# Recognition of an ADF-H domain by an antibody Fv

The target is an ADF-H domain-containing protein from Stramenopiles.

Target sequence: MSSGVGVDDEVITQFNDFKLKRAPHDFRYFIYKIEDDSQIVIESTGPSSESYQDMADKLAQITNDCRYALVDLDLTTKDGRPTSKIVFLSWSPDTARIKSKMLYASSKEAIKRVLMGVGIHLTATDASELSLESIEDGVAKFL

Starting Fv, numbered sequentially along each chain: VH: QITLKESGPTLVKPTQTLTLTCTFSGFSISTAVIGPSWIRQPPGKALEWLASILFNDKKVYNPSLKSRLTVTKDTSKNQVVLTMTNMDPVDTATYYCARETNRGFDYWGQGTLVTVSS VL: DIQMTQSPSSLSTSVGDRVTITCRASQDVVQYVAWYQQKPGKAPKLLIYDASNLQSGVASRFSGSGSGTDFTFTISSLQPEDVATYFCQQDFGLEDTFGQGTKLEIK

Computed backbone of the complex, before any changes:
């Protein structure tokens, strides 16, 4: 089920560095877009000093198009210890054009194939679904 | 430079099937995500969208004409083909192909007038 | 399906005048309305997309506004070369629909 949209090589290269968690200046997140209706590219990044909310704020400003994101989400175990999970997020706002939402839905497998080992995939359609609470609830379903 | 050119018959008899071809230059329809579309305009009347081919070869048709329309693409020839069955004199119009993007129809062919007459 | 109702159907005004054309969608289309200019014997030309964004190479006297169901196209100072038929079009849904057109003439 392919849209024919490709994936820019830099997406793959930067993902490999990201999953190796190079300290202390590793990325917190990537935001991806489909450029020129032809390939998925990195639109922006956030360093490890930024938070999930910094990424969510960037996504929430985009109301007329979709995005993908990859984030190293900080979590707390049941016994209070810090941990983290890498989460793939589809930003598909209700205010986006239906054709854009369909394009991103049908291109999702192309990027997921190059982001090997990311097991948590979530979709958000408005600001409330981007909330940290909502995302944490969604992640809990995969634990 | 992106150009589109419609080709096909200019005169068709009632009940016949119309087949029109749009040839793209300067742009590959194999990489088009939101893409080739057909729009018609009866003389002196409004534009009427007929069909589009989207990404993953999904075809969308004007609901009022859906049973009569088929659109296909041939990526090796960079062409899009419209077929419209059971032509009637009310179908007399200029037929345009156009490129649809998330910004609307940014490139159009020159159009071809198809007259349906006995 | 989403219908676009355009008004007026025709308009005759003087060079230098401000021209306003409206388009109403039968349902909320957010901001996804485009405006086209069509001169006799020619294909339409895209002027405005997403209600208010000017297409590259289009004169700044053309503008658009609106959201939801009500949209306005404006020519701030009519020029002789602006004689044409103007169409709105919704681009929110899978199906595209055009307004009936407004024929603009100079008195």
């Amino acid at each position: 089920m392919s849209s024919g949209v490709g994936v820019d090589d830099e997406v793959i290269t930067q993902f490999n560095d990201f999953k190796l968690k190079r300290a202390p200046h590793d990325f917190r997140y990537f935001i991806y877009k489909i450029e020129d209706d032809s390939q998925i590219v990195i639109e922006s990044t956030g360093p490890s000093s930024e938070s999930y909310q910094d990424m969510a704020d960037k996504l929430a400003q985009i109301t007329n198009d979709c995005r993908y994101a990859l984030v190293d989400l900080d979590l707390t175990t049941k016994d209070g210890r810090p941990t983290s999970k890498i989460v793939f997020l589809s930003w598909s706002p209700d205010t986006a054009r239906i054709k854009s939402k369909m394009l991103y839905a049908s291109s999702k497998e192309a990027i997921k194939r190059v982001l090997m080992g990311v097991g948590i995939h979530l979709t958000a359609t408005d600001a409330s679904e981007l909330s940290l609470e909502s995302i944490e609830d969604g992640v809990a379903k995969f634990l | 430079q992106i150009t589109l050119k419609e080709s096909g018959p200019t005169l068709v008899k009632p009940t016949q099937t119309l087949t029109l071809t749009c040839t793209f230059s300067g742009f590959s329809i194999s990489t088009a995500v939101i893409g080739p579309s057909w729009i018609r305009q009866p003389p002196g009347k409004a534009l009427e969208w007929l069909a589009s081919i989207l990404f993953n070869d999904k075809k969308v048709y004007n609901p009022s004409l859906k049973s009569r329309l088929t659109v296909t693409k041939d990526t090796s020839k960079n062409q899009v083909v419209l077929t419209m069955t059971n032509m009637d004199p009310v179908d007399t119009a200029t037929y345009y192909c156009a490129r649809e993007t998330n910004r609307g129809f940014d490139y159009w062919g020159q159009g071809t007038l198809v007259t349906v007459s006995s | 399906d989403i219908q676009m109702t355009q008004s007026p159907s025709s308009l005759s005004t003087s060079v230098g005048d401000r021209v306003t054309i409206t388009c109403r969608a039968s349902q909320d289309v957010v901001q996804y309305v485009a405006w086209y200019q069509q001169k006799p014997g020619k294909a339409p030309k895209l002027l405005i997309y997403d209600a208010s964004n000017l297409q590259s190479g289009v004169a700044s006297r053309f503008s658009g506004s609106g959201s939801g169901t009500d949209f306005t196209f404006t020519i701030s100072s009519l020029q002789p070369e602006d004689v044409a038929t103007y169409f709105c079009q919704q681009d929110f849904g899978l199906e595209d629909t055009f307004g009936q057109g407004t024929k603009l003439e100079i008195k």

All structures and outcomes here are computational predictions, and none has been tested by experiment.

## 1. VH F55S, VH E100I and VL L94G

Together, VH F55S, VH E100I and VL L94G are predicted to be severely damaging relative to the starting design, which serves as the first reference.

In the reference, VH F55 in CDR-H2 lies against target S3 and the helical residues M102, L103 and S106. VH E100 in CDR-H3 forms a salt bridge with target K99, and VL L94 in CDR-L3 covers target I98 and M102. The mutant cannot be placed reliably on the target. Losing nonpolar surface along with a charge pair is a plausible cause, but the share of each substitution is unknown.

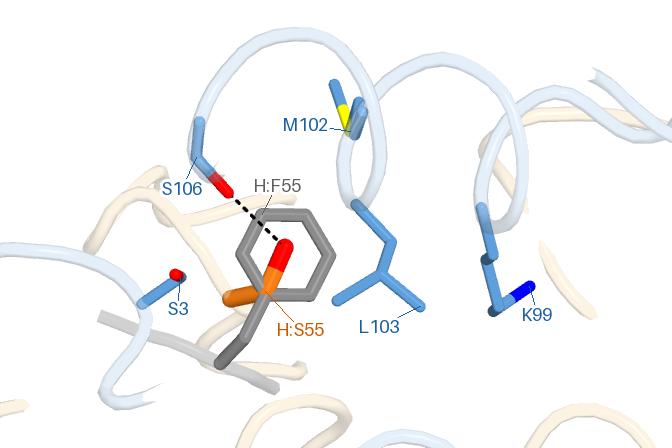
VH F55S beside target S3, M102, L103 and S106, with the old side chain in gray, the new one in orange and target residues in blue. Each close-up shows one of several predicted models, with close polar atoms joined by dashes; a bond that most other predictions lack is treated as absent in the text.

## 2. VH F55I and VH E100W

The mutant carrying VH F55I and VH E100W scores below the reference and is set aside.

Again, no dependable binding geometry emerges. Isoleucine keeps VH position 55 hydrophobic but replaces a flat ring with a smaller, branched group. Tryptophan at VH position 100 adds bulk and cannot form the salt bridge with target K99. Either change could account for the decline.

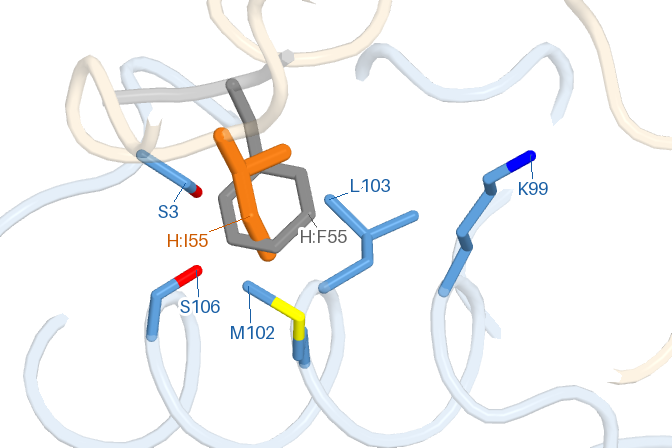
VH F55I with target S3, K99, M102, L103 and S106.

## 3. VL D50F and VL L94H

With VL D50F and VL L94H, predicted binding is greatly reduced, and the reference stands.

VL D50 in CDR-L2 pairs with the positive charge of target R97, a role that phenylalanine cannot fill in the same way. VL L94H brings a more polar group to the hydrophobic side chains of target I98 and M102. Both are plausible liabilities, although the modelled complex is too uncertain to show what the new residues do.

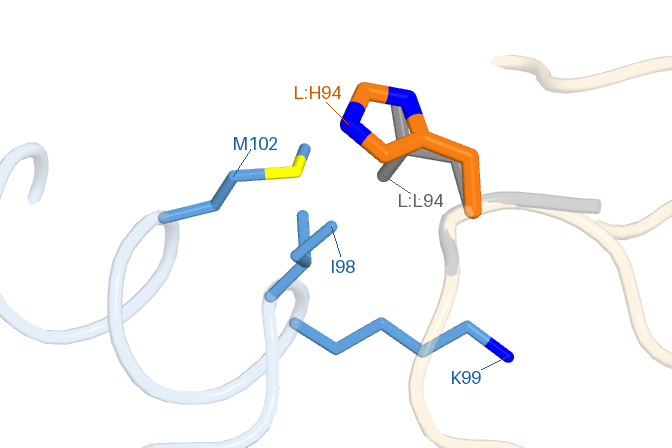
VL L94H with target I98, K99 and M102.

## 4. VH F55L

On its own, VH F55L is predicted to diminish binding, so phenylalanine stays.

Leucine reaches the same target residues, S3, M102, L103 and S106, so a change of partners does not explain the result. The broad aromatic ring probably fits this helical surface more closely. Hydrophobicity alone appears insufficient, which agrees with the poor showing of the mutant containing isoleucine here.

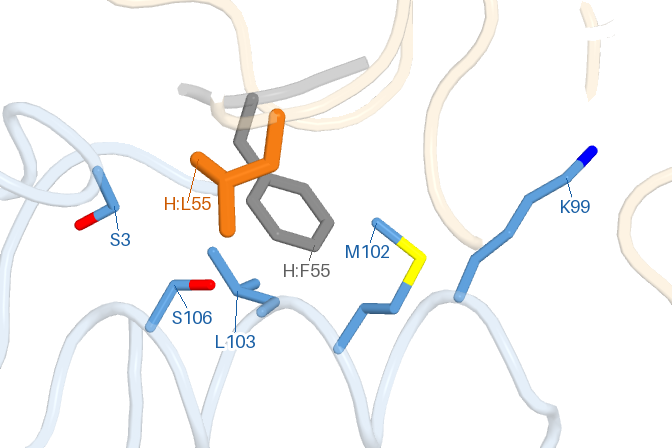
VH F55L with target S3, M102, L103 and S106.

## 5. VH R103E and VL Y32H

The predicted effect of combining VH R103E with VL Y32H is positive, and this mutant becomes the reference.

In CDR-L1, histidine preserves the tyrosine's contacts with target N64, A96 and R97, as well as its hydrogen bond to the backbone of target T95. Nearby, VL F92 gains contact with target A96. VH position 103 in CDR-H3 has no persistent contact as either arginine or glutamate, so any effect of the charge reversal is presumably indirect. This comparison cannot divide the credit between the substitutions.

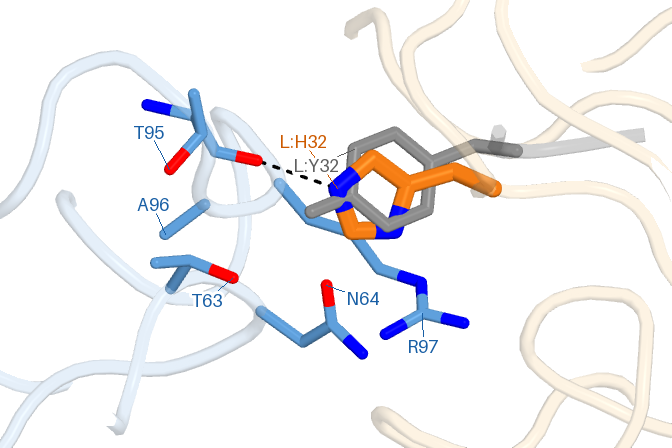
VL Y32H with target N64, T95, A96 and R97.

## 6. VH S30D, VL Q31I and VL G93S

Adding VH S30D, VL Q31I and VL G93S is predicted to be advantageous, and all three enter the reference.

VH S30 in CDR-H1 only grazes target G4, and the aspartate has no lasting partner. VL I31 in CDR-L1 rests against target N64, as the glutamine does. VL S93 in CDR-L3, like the glycine, makes marginal contact with target I98 and K99. These small differences neither explain the gain nor single out a substitution.

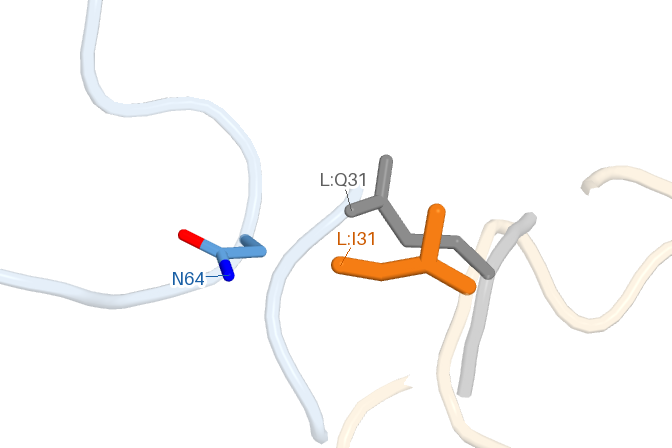
VL Q31I beside target N64.

## 7. VL V30I

VL V30I leaves predicted binding essentially unchanged and is not carried forward.

Both side chains at this CDR-L1 position lean on target T95. The site seems to have room for the extra carbon without rewarding it.

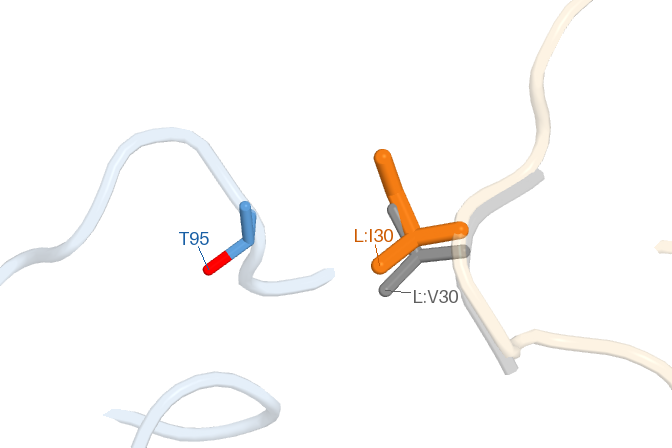
VL V30I beside target T95.

## 8. VL H32Y

The reversion VL H32Y scores far below the reference, which keeps its histidine.

Tyrosine retains the contacts with target N64 and R97 and the hydrogen bond to the T95 backbone. It also touches target A96 and bonds to the N64 backbone. Elsewhere, VL D91 gains polar interactions with target R97 and K99, and VL L94 reaches target M102. Contacts are lost between VH L54 and target M102, VL I31 and target N64, and VL F92 and target A96.

These exchanges do not readily explain so large a penalty, though the bigger ring may shift how the neighboring loops settle. The reversion does isolate a preference for histidine in this background, and it shows that added contacts need not improve a design.

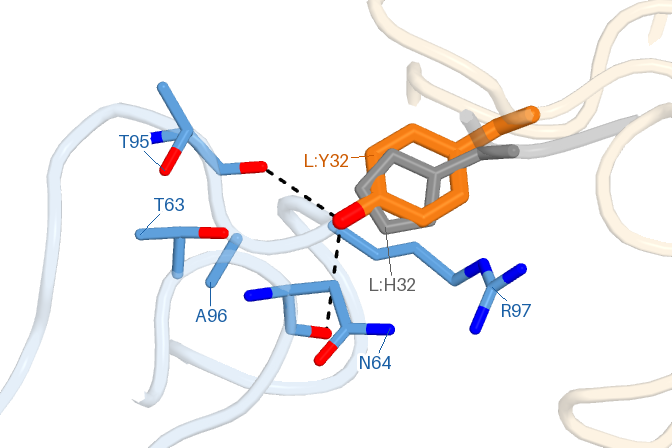
VL H32Y with target T63, N64, T95, A96 and R97.

## 9. VH G35W

VH G35W is predicted to boost binding and is adopted into the reference.

Glycine at this CDR-H1 position makes no sustained contact, whereas tryptophan reaches target K99. An indole ring suits the long aliphatic stem of lysine and may fill space that glycine leaves empty. The surroundings also adjust: the VH A32 backbone forms a hydrogen bond with target S38, and VH N56 meets target S3 and bonds to its backbone, while VH L54 loses contact with target M102. The benefit may therefore be partly indirect.

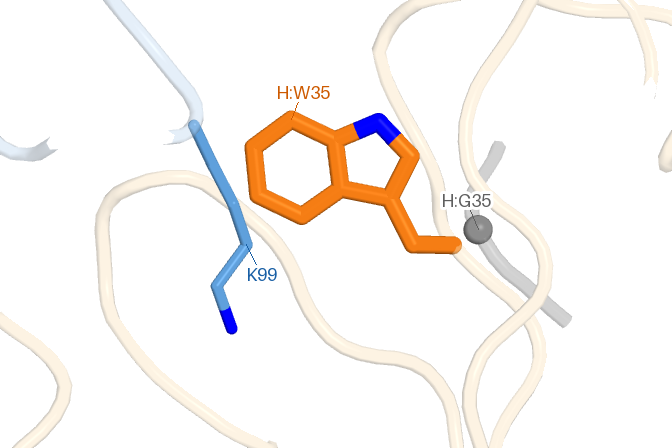
VH G35W beside target K99.

## 10. VH V33H

For VH V33H the predicted effect is negative, and valine is retained.

The valine, in CDR-H1, sits against target D36 and S38. Histidine instead meets target I34, E35 and L103. VH A32 also gains contact with target L103, but VH N56 loses its hydrogen bond to the target S3 backbone. The larger, more polar side chain may disturb an arrangement that compact valine supports.

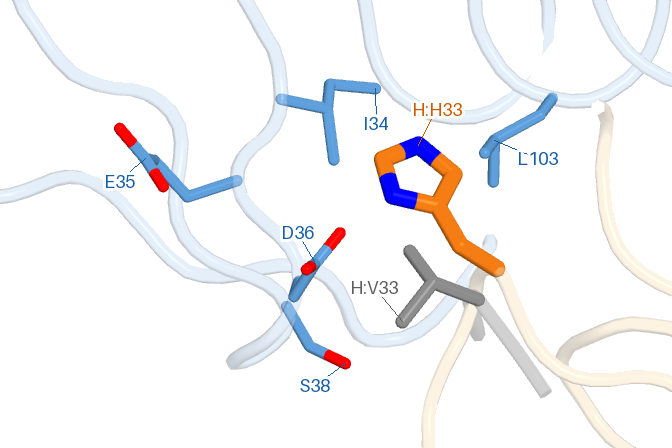
VH V33H with target I34, E35, D36, S38 and L103.

## 11. VL L94M

VL L94M is predicted to be tolerated, with no clear gain, so the reference is unchanged.

Methionine maintains leucine's contacts with target I98 and M102 and extends to target K99. A flexible hydrophobic side chain of similar size apparently covers this patch equally well.

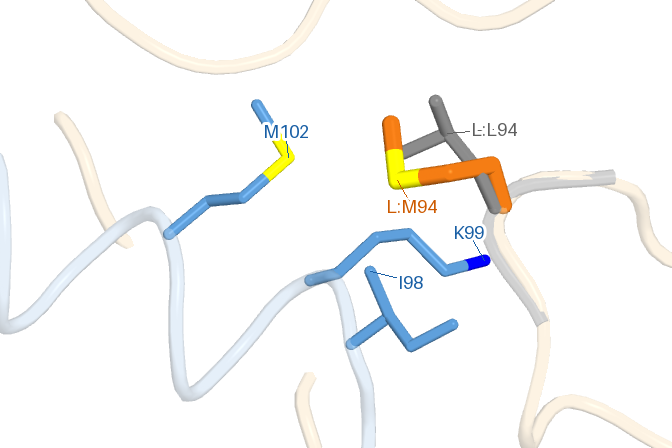
VL L94M with target I98, K99 and M102.

## 12. VL F92K

The VL F92K mutant scores about level with the reference and is not adopted.

Lysine at this CDR-L3 position keeps the contact with target A96 and the main-chain hydrogen bond to the backbone of target I98. It adds contact with target T95 and hydrogen bonds to the backbone of target D94 and A96. Such different residues may be interchangeable because the shared hydrogen bond does not involve the side chain.

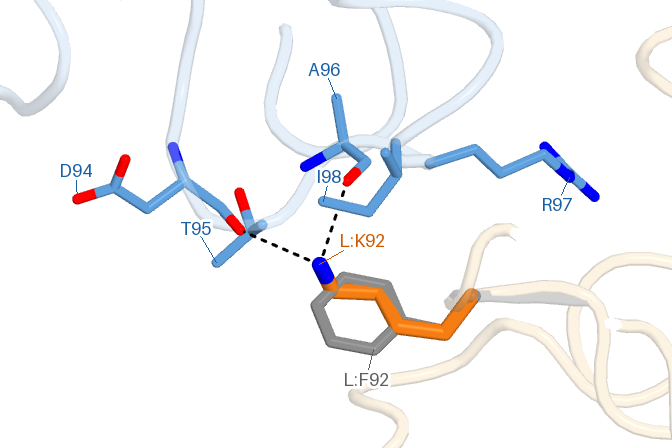
VL F92K with target D94, T95, A96 and I98.

## 13. VH K58Y, VL V30I and VL H32Y

When VH K58Y, VL V30I and VL H32Y are combined, predicted binding is reduced, and none is kept.

VH position 58 in CDR-H2 still touches target M102, and VL position 30 still touches target T95. VL Y32 keeps the histidine's interactions and spreads onto target T95 and A96, while VL L94 reaches target K99. However, VH N102 loses a hydrogen bond to target D65, VH V33 leaves target S38, and VL F92 leaves target A96. The single mutants make VL H32Y the likeliest cause, but the effect of VH K58Y is not isolated.

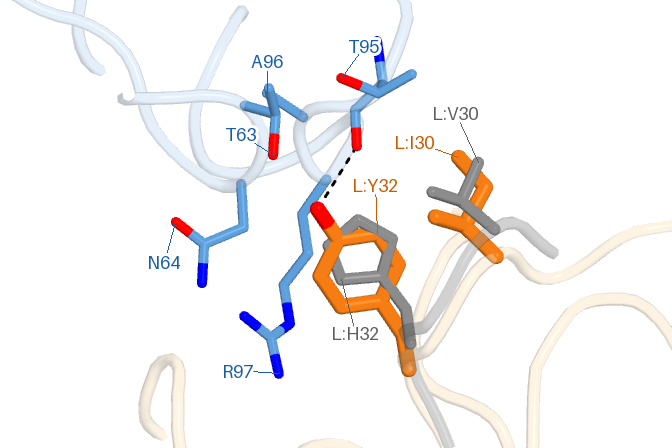
VL H32Y and VL V30I with target N64, T95, A96 and R97.

## 14. VH V33E and VL D50I

The pair VH V33E and VL D50I is predicted to diminish binding sharply, and the reference is retained.

VH E33 forms hydrogen bonds with target S38 and the backbone from D36 to S38, but it places a negative charge close to that of target D36. VL I50 still touches target N64, yet loses the aspartate's hydrogen bond to it and the salt bridge with target R97. That arginine gains a salt bridge with VH E100 and a hydrogen bond to the VH T101 backbone. Charge repulsion, the lost VL interactions or both probably outweigh these gains.

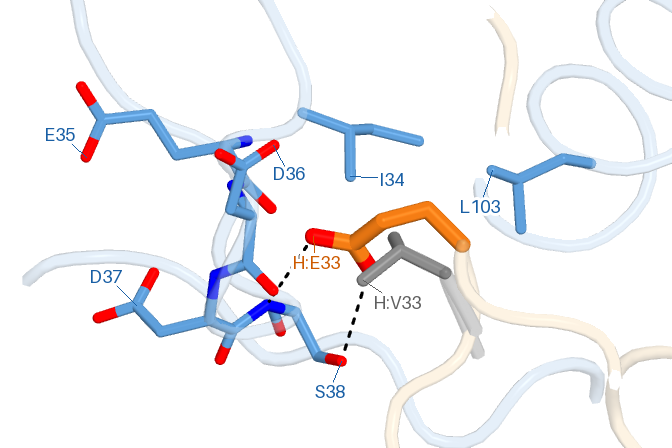
VH V33E with target D36, D37 and S38.

## The resulting design

Mutant 9 is the best overall and scores far above the starting design. It carries VH S30D, G35W and R103E together with VL Q31I, Y32H and G93S.

Final sequence: VH: QITLKESGPTLVKPTQTLTLTCTFSGFSIDTAVIWPSWIRQPPGKALEWLASILFNDKKVYNPSLKSRLTVTKDTSKNQVVLTMTNMDPVDTATYYCARETNEGFDYWGQGTLVTVSS VL: DIQMTQSPSSLSTSVGDRVTITCRASQDVVIHVAWYQQKPGKAPKLLIYDASNLQSGVASRFSGSGSGTDFTFTISSLQPEDVATYFCQQDFSLEDTFGQGTKLEIK

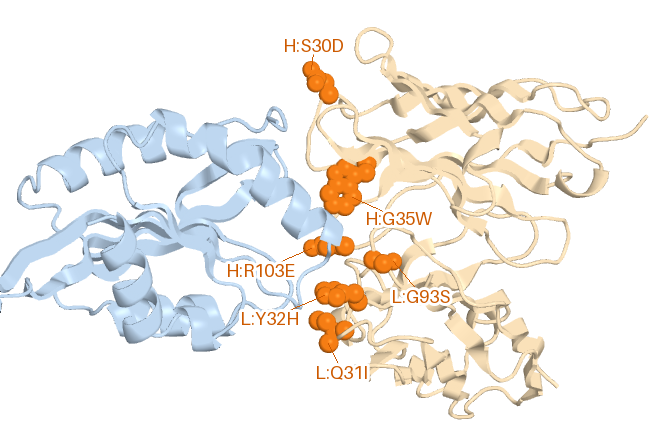
The final complex, with the target in pale blue, the Fv in pale orange and side chains that differ from the start as orange spheres.

## What this target asks of a binder

The predictions favor acidic partners for the target's basic residues: VL D50 and VL D91 for R97, and VH E100 and VL D96 for K99. This rests on modelled contacts and combined substitutions, since none of these acids is changed alone.

Single substitutions support tryptophan at VH 35 against target K99, phenylalanine over leucine at VH 55 against the helix, compact valine at VH 33, and histidine over tyrosine at VL 32. There is more freedom at VL 94 (leucine or methionine), VL 30 (valine or isoleucine) and VL 92 (phenylalanine or lysine, with the backbone hydrogen bond intact).

The predictions argue against removing the acids that face target R97 and K99, thinning the nonpolar cover over target I98, M102 and L103, or placing a bulky or acidic side chain beside target D36.